A phenylalanine on one helix of the exodeoxyribonuclease 7 small subunit was the landmark of the site addressed by a 92-residue minibinder. Side chains from the binder's first and third helices converged on its ring. Every structure and every effect on binding described here came from structure prediction, and is presumably a fair estimate but was never measured.

Target sequence: MTFEGSLGELESIVKKLETGDVELDKAMEYFKKGVELSKFCHDKLAATEESVNKILAENGDLMKFVIKS

Starting binder sequence: NNEMTGVEQIQKALSDYKKEKLKPKLKLFLSLIRLAEKYFPKFKDKLEKIAKKIEKAYADASDPDIVSVDVRAEVKDIIDDMEDIVEEFENN

Backbone model:
Amino acid sequence: MTFEGSLGELESIVKKLETGDVELDKAMEYFKKGVELSKFCHDKLAATEESVNKILAENGDLMKFVIKS
Amino acid sequence: NNEMTGVEQIQKALSDYKKEKLKPKLKLFLSLIRLAEKYFPKFKDKLEKIAKKIEKAYADASDPDIVSVDVRAEVKDIIDDMEDIVEEFENN
Repeated sequence: MTFEGSLGELESIVKKLETGDVELDKAMEYFKKGVELSKFCHDKLAATEESVNKILAENGDLMKFVIKS
Repeated sequence: NNEMTGVEQIQKALSDYKKEKLKPKLKLFLSLIRLAEKYFPKFKDKLEKIAKKIEKAYADASDPDIVSVDVRAEVKDIIDDMEDIVEEFENN
């Protein structure tokens, strides 16, 4: 799952909760999923920061940065 | 003369970029928390405290003097608080 994909999924959860038609058990599951996505986004940013710092220390090896996909 | 090195300029740009990526996430967290207050009034006081931390983190992300690492630490604290609420849901 990508960072952008996780934001989209979190936005979908918020929109579903906004309808007011969600039963409490489902609302709990959506909130739990939202927290899991939040943690994923947080961990992903930390990993990206480490990768960029490594490239900077290696004097900008852009192929490693680009090819990571 | 350039008063910042190229590495320092890139690190500053990365910090600003990461803060900008955090801001939409923080707005979604705030929406999620405000909705949780409506669905789960038993947890309203705890949820309101989390909402205040989110508002502060959003303000700090917009502050040019605060680096992304510090905002990320605020977000970690927010996530930890949100996880505590999830655990309480599972015990109720």

The ring belonged to the target's Phe31. Binder helix 1 ran from the target's Leu56 at one end of the site to its Leu17 and Val22 at the other, while helix 3 followed the target from Glu49 to Met28. Each step was made on the parent, the best design up to that point, and compared with it.

## Step 1: V75Y+E90Q

In binder helix 3, Val75 grazed the target's His42, and Glu90 formed a salt bridge with its Lys32. V75Y+E90Q ranked level with the parent and was not kept. Tyr75 lay against the target's Ser38 and His42, with a hydrogen bond to the Ser38 backbone, while Gln90 gave up the salt bridge and touched the target's Met28. A gain may have offset a loss, or neither substitution may have mattered much.

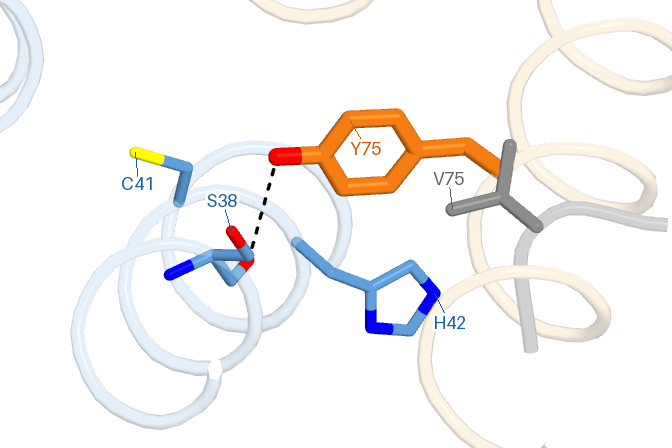
V75Y beside target Ser38, Cys41 and His42, with the old side chain gray, the new one orange and the target's residues blue. Only one of the repeated predictions is pictured each time, with dashes for its possible hydrogen bonds; the description keeps to bonds found in a majority of the models.

## Step 2: V7M

Val7, early in binder helix 1, made only glancing contact with the target's Leu56. V7M left the ranking essentially unchanged and was set aside. The methionine found no steady partner, and the binder's Ile10 and Leu14 lost touch with the target's Leu56 and Val52, respectively.

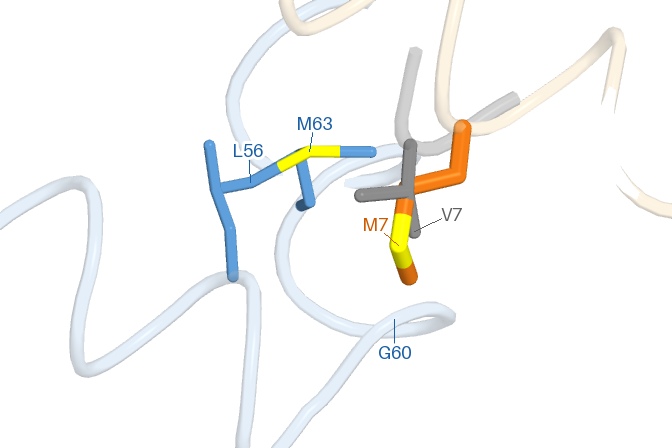
V7M with target Leu56, Gly60 and Met63.

## Step 3: Q11F

One turn along, the binder's Gln11 also brushed the target's Leu56. Q11F was predicted neither to stabilize nor to destabilize the complex, and the parent stood. The ring made no lasting contact, so its hydrophobic surface presumably had little to be buried against.

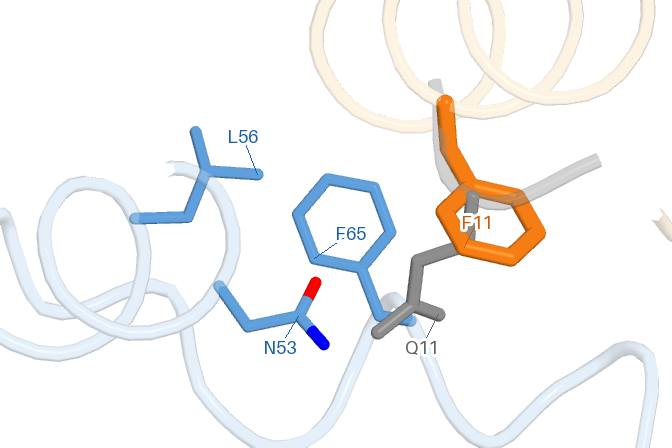
Q11F with target Asn53, Leu56 and Phe65.

## Step 4: L35A

L35A shortened a helix 1 leucine that rested against the target's Val14, Leu17 and Glu18. The variant ranked alongside the parent and was not retained. Alanine reached only Leu17, but the binder's Leu32 picked up Val14, and its Tyr39 engaged the target loop at Gly20 and the Val22 backbone. These neighbours may have made up for the missing atoms.

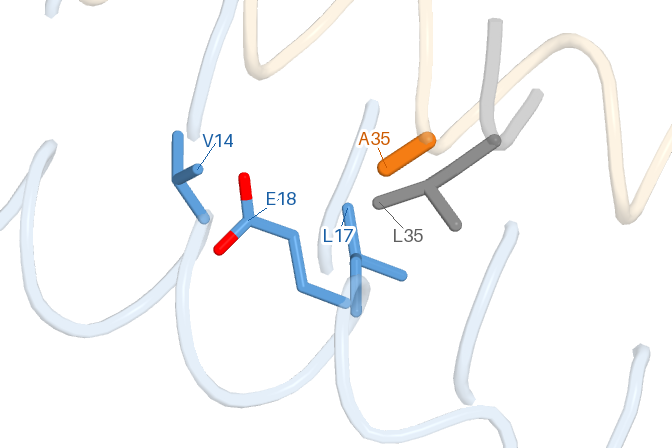
L35A with target Val14, Leu17 and Glu18.

## Step 5: K25L

Lys25, midway along binder helix 1, touched the target's Cys41. K25L ranked far higher and became the parent. The leucine kept Cys41 and added the target's Leu7, joining parts of the target that were distant in sequence. The binder's Gln11, Lys21 and Pro24 also came against the target's Leu56, Leu45 and Leu7, respectively. Burying a lysine means stripping water from its charge, and leucine probably filled this largely nonpolar space without that cost.

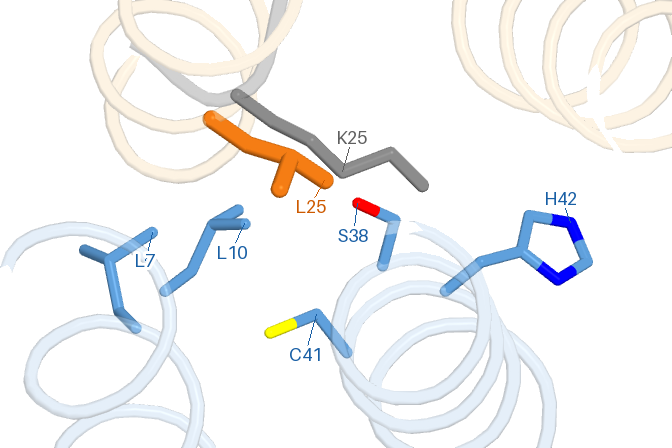
K25L with target Leu7, Leu10, Ser38, Cys41 and His42.

## Step 6: L28D

Leu28 of binder helix 1 lay across the target's Leu7, Leu10 and Glu11. With L28D the ranking hardly moved, and the leucine stayed. Aspartate lost Leu7, kept the other partners and brought a negative charge close to that of Glu11. The contacts did not explain why this apparently unfavorable pairing was tolerated.

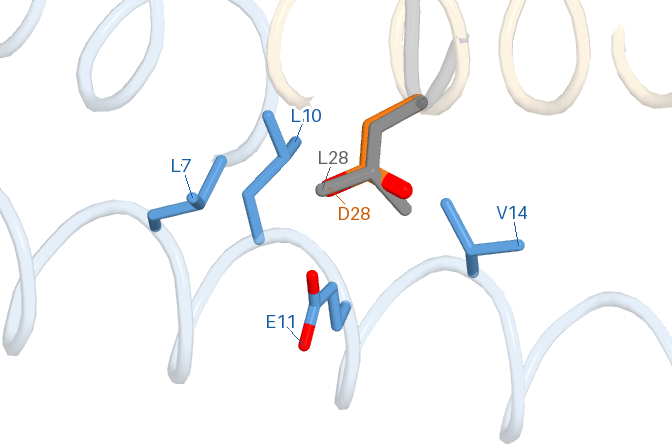
L28D with target Leu7, Leu10, Glu11 and Val14.

## Step 7: A36R

The methyl group of Ala36, in binder helix 1, sat against the target's Phe31. A36R was predicted to destabilize the complex and was dropped. Arginine held no steady contact, and the binder's nearby Leu32 and Leu35 parted from the target's Gly34 and Val14. The space beside the ring probably suited a small nonpolar group better than a long, charged one.

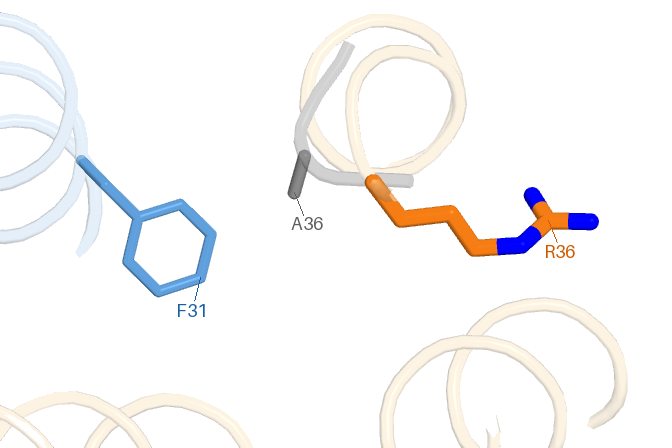
A36R with target Phe31.

## Step 8: K21N+V75S

In binder helix 1, Lys21 touched the target's Phe3 and Leu45 and formed a salt bridge with its Glu4; in helix 3, Val75 met the target's His42. K21N+V75S ranked about the same as the parent, which remained in place. Asn21 preserved the nonpolar contacts without the salt bridge, and Ser75 hydrogen-bonded to His42. Either the ion pair was worth little, as is common near solvent, or the new bond compensated.

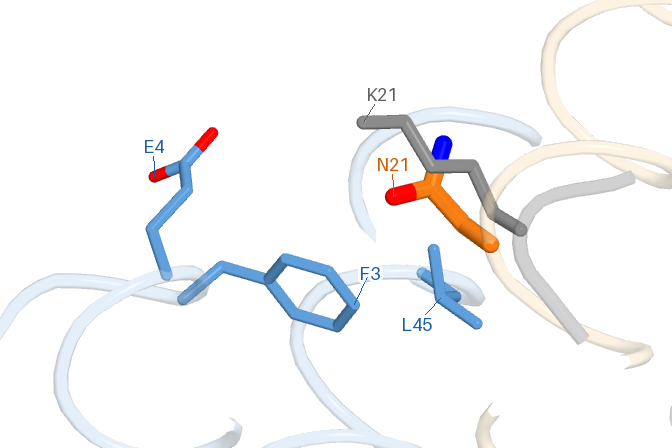
K21N with target Phe3, Glu4 and Leu45.

## Step 9: K18I

Lys18 of binder helix 1 leaned on the target's Glu49, although their salt bridge in the starting design was absent from the parent. K18I ranked higher and was carried forward. Isoleucine touched the target's Leu45 as well as Glu49, and the binder's Leu14 also reached Glu49, while its Arg72 withdrew from the target's His42 and Leu45. A branched hydrocarbon likely covered Leu45 more usefully than a lysine whose charge was no longer paired with the target.

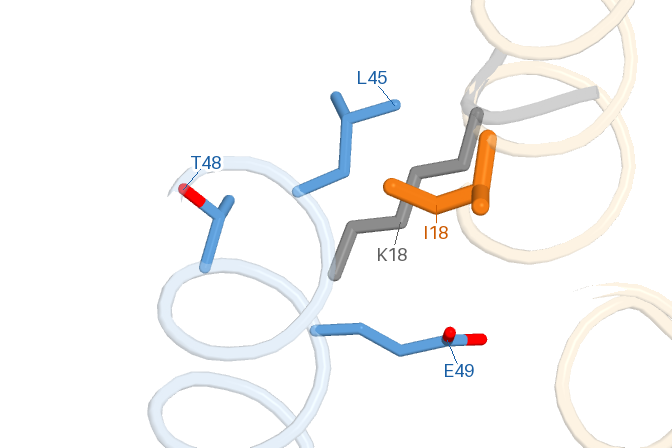
K18I with target Leu45, Thr48 and Glu49.

## Step 10: M4K+I10L

The binder's Met4, in the loop before helix 1, had no steady partner, whereas its Ile10 touched the target's Leu56. M4K+I10L made no appreciable difference to the ranking and was left behind. Lys4 likewise stayed off the interface and Leu10 kept Leu56, suggesting that either isomer could serve there.

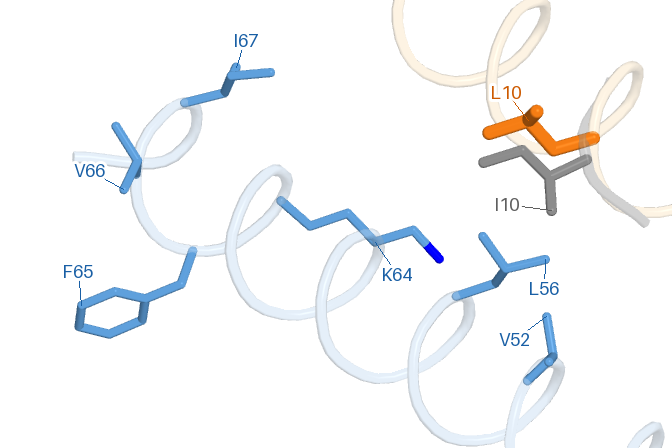
I10L with target Val52, Leu56, Lys64, Phe65, Val66 and Ile67.

## Step 11: L14I+S31W

Along binder helix 1, Leu14 contacted the target's Glu49 and Val52, and Ser31 its Val14. The predicted stability of the complex was much the same with L14I+S31W, so the parent was kept. Ile14 held the same partners, and Trp31 extended to the target's Glu18. Around the target's Phe31, binder helix 3 gained contacts while helix 1 lost some, so the packing may simply have been redistributed.

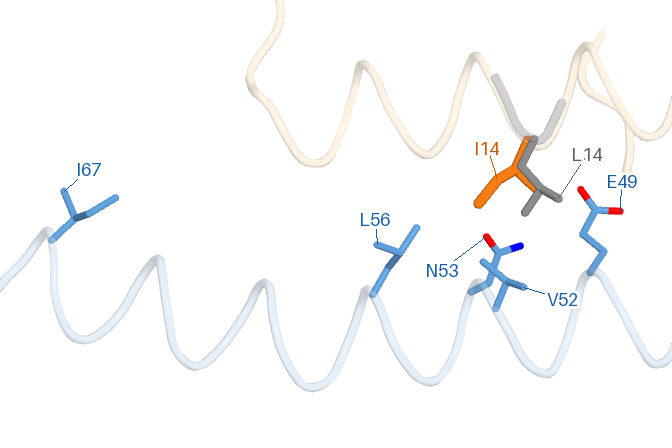
L14I with target Glu49, Val52, Asn53, Leu56 and Ile67.

## Step 12: K21R+L25W

K21R+L25W altered adjacent turns of binder helix 1, where Lys21 met the target's Phe3, Glu4 and Leu45, and Leu25 its Leu7 and Cys41. The pair ranked lower and was discarded. Arg21 reproduced the lysine's contacts, including the salt bridge. Trp25 kept the leucine's partners and added a hydrogen bond to the target's Ser38, but the binder's Phe29 and Glu83 lost the target's Leu10 and Val35. Crowding by the indole was a plausible cause, although L25W was not tested alone.

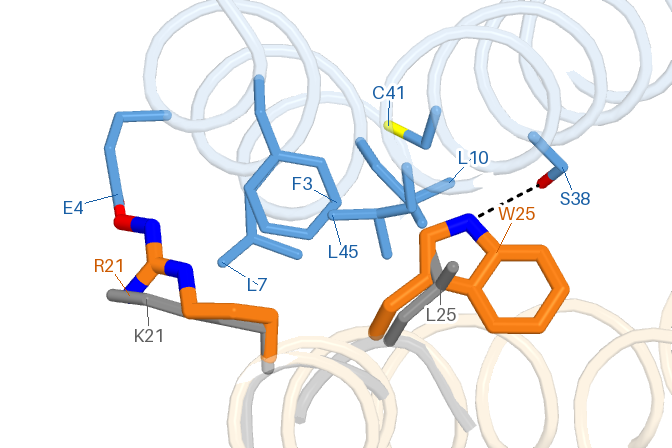
K21R+L25W with target Phe3, Glu4, Leu7, Leu10, Ser38, Cys41 and Leu45.

## Step 13: L25D+F40W

The binder's Leu25 spanned the target's Leu7 and Cys41, and Phe40, in the loop after helix 1, touched the target's Leu24, Met28 and Phe31. Together, L25D+F40W were predicted to destabilize the complex, and neither was kept. Trp40 retained its partners and added the target's Ala27. Asp25, however, touched only the target's Phe3, and the binder's Lys21 lost both Phe3 and its salt bridge to the target's Glu4. A carboxylate in nonpolar surroundings seemed the likelier cause, consistent with the earlier preference for leucine over lysine, though the tryptophan could have contributed.

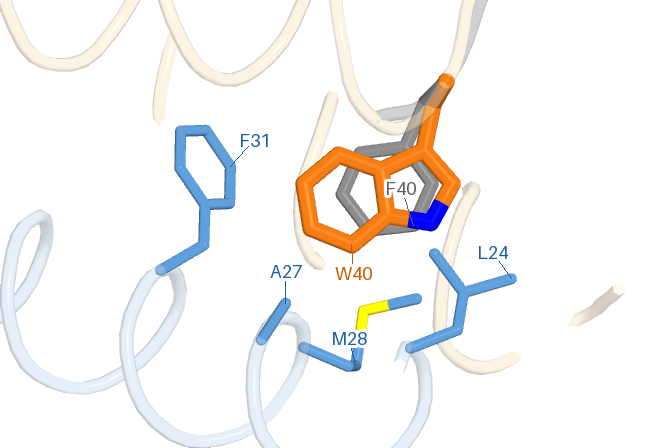
F40W with target Leu24, Ala27, Met28 and Phe31.

## Step 14: F29M+F89I

Phe29 in binder helix 1 lay against the target's Leu10 and Ser38, and Phe89 in helix 3 against its Met28. F29M+F89I was predicted to stabilize the complex and became the parent. Met29 kept only Ser38, whereas Ile89 reached the target's Phe31 as well as Met28. The binder's Ile33 and Ile85 also met Phe31 as its Leu35, Tyr39 and Phe40 lost that contact, and Leu25 gained the target's Ser38. Replacing rigid rings with smaller aliphatic groups may have let the helices settle more comfortably, but the benefit could not be assigned to either substitution.

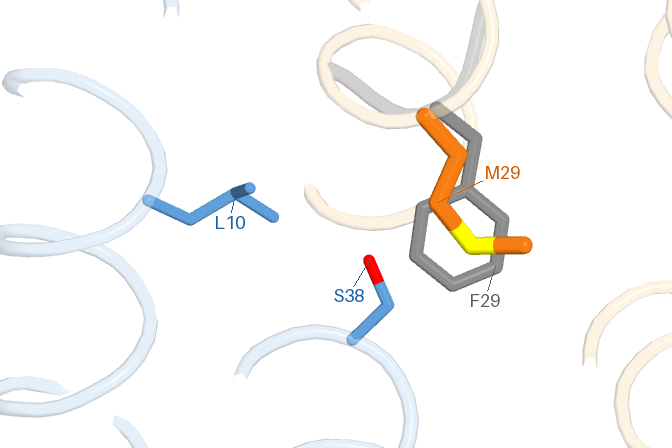
F29M with target Leu10 and Ser38.

## Step 15: L22V

Leu22 of binder helix 1 touched the target's Leu45. L22V ranked on a par with the parent and was not adopted. The shorter valine scarcely reached Leu45, but the binder's Arg72 came against that residue and the target's His42, perhaps making good the loss.

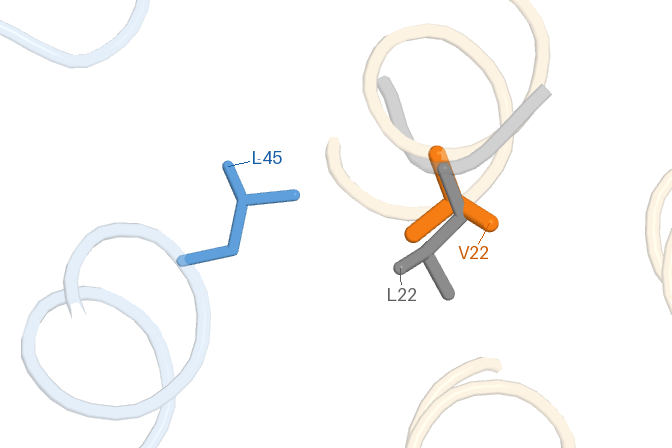
L22V with target Leu45.

## Step 16: V7N+L32W

In binder helix 1, Val7 skimmed the target's Leu56 and Gly60, while Leu32 rested on its Phe31 and Gly34. No clear shift in rank followed V7N+L32W, and the parent stayed. Asn7 hydrogen-bonded to the backbones of Leu56 and Gly60; Trp32 bonded to the Phe31 backbone and extended to the target's Val35. The binder's Met29 and Ile33 lost their contacts, and the new bonds may have done little more than replace those made with water.

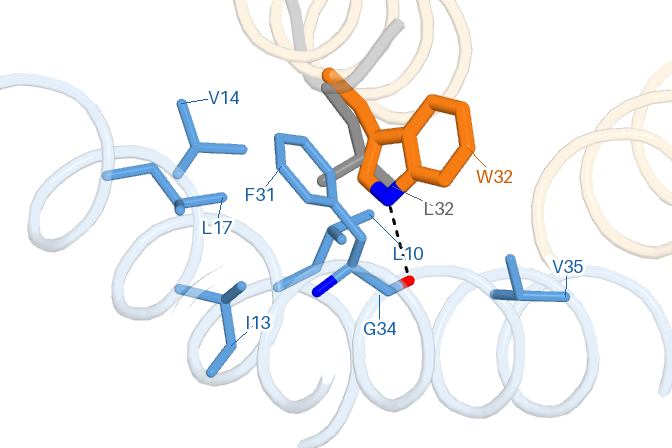
L32W with target Leu10, Ile13, Val14, Leu17, Phe31, Gly34 and Val35.

## Step 17: K21R+L22I

The binder's Lys21 and Leu22 shared the target's Leu45, with the lysine also engaging its Phe3 and Glu4. K21R+L22I ranked roughly equal to the parent and was not taken up. Arginine again preserved the lysine's interactions, while Ile22 only grazed Leu45. The tolerance of arginine here supported, without proving, the idea that tryptophan had been the liability in step 12.

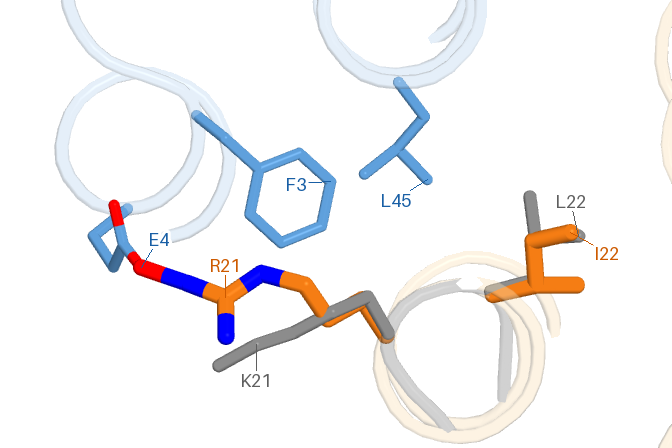
K21R+L22I with target Phe3, Glu4 and Leu45.

## The resulting design

The best design carried K18I+K25L+F29M+F89I. It ranked far higher than the start, and its interface was predicted with confidence.

Final binder sequence: NNEMTGVEQIQKALSDYIKEKLKPLLKLMLSLIRLAEKYFPKFKDKLEKIAKKIEKAYADASDPDIVSVDVRAEVKDIIDDMEDIVEEIENN

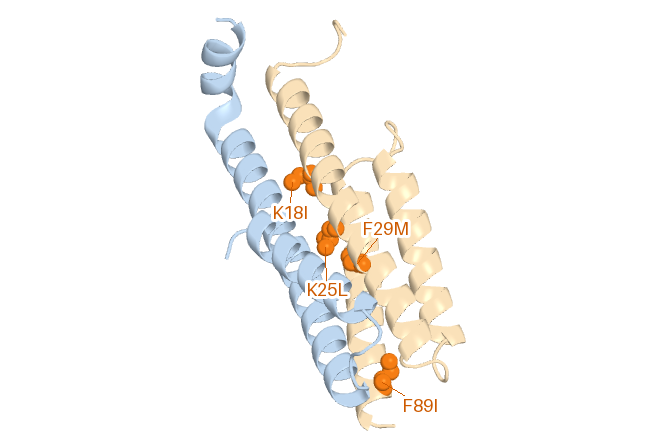
The whole final complex, with the target pale blue, the binder pale orange and the side chains that differ from the start as orange spheres.

The predictions favored a largely aliphatic face on binder helix 1. The clearest preference was for leucine at position 25, between the target's Leu7 and Cys41, followed by isoleucine over lysine at 18, beside the target's Leu45. Methionine at 29 and isoleucine at 89 were favored as a pair over phenylalanines. The target's Phe31 was surrounded by the binder's nonpolar Leu32, Ile33, Ala36, Ile85, Val86 and Ile89. Polar links completed the modelled interface: binder Tyr39 bonded to the target's Leu17 backbone, and binder Lys21, Arg72 and Glu90 paired with target Glu4, Glu49 and Lys32, though none was shown to be essential.

The predictions argued against arginine in place of the small residue at binder position 36, and against lysine at 25. Aspartate and tryptophan at 25 also appeared unfavorable, although each came with a second substitution. Larger hydrophobic groups at 7 and 11 brought no advantage, nor did the variants whose new side chains added hydrogen bonds. Above all, predicted binding to this target benefited from medium-sized nonpolar side chains placed where they could reach its hydrophobic surface.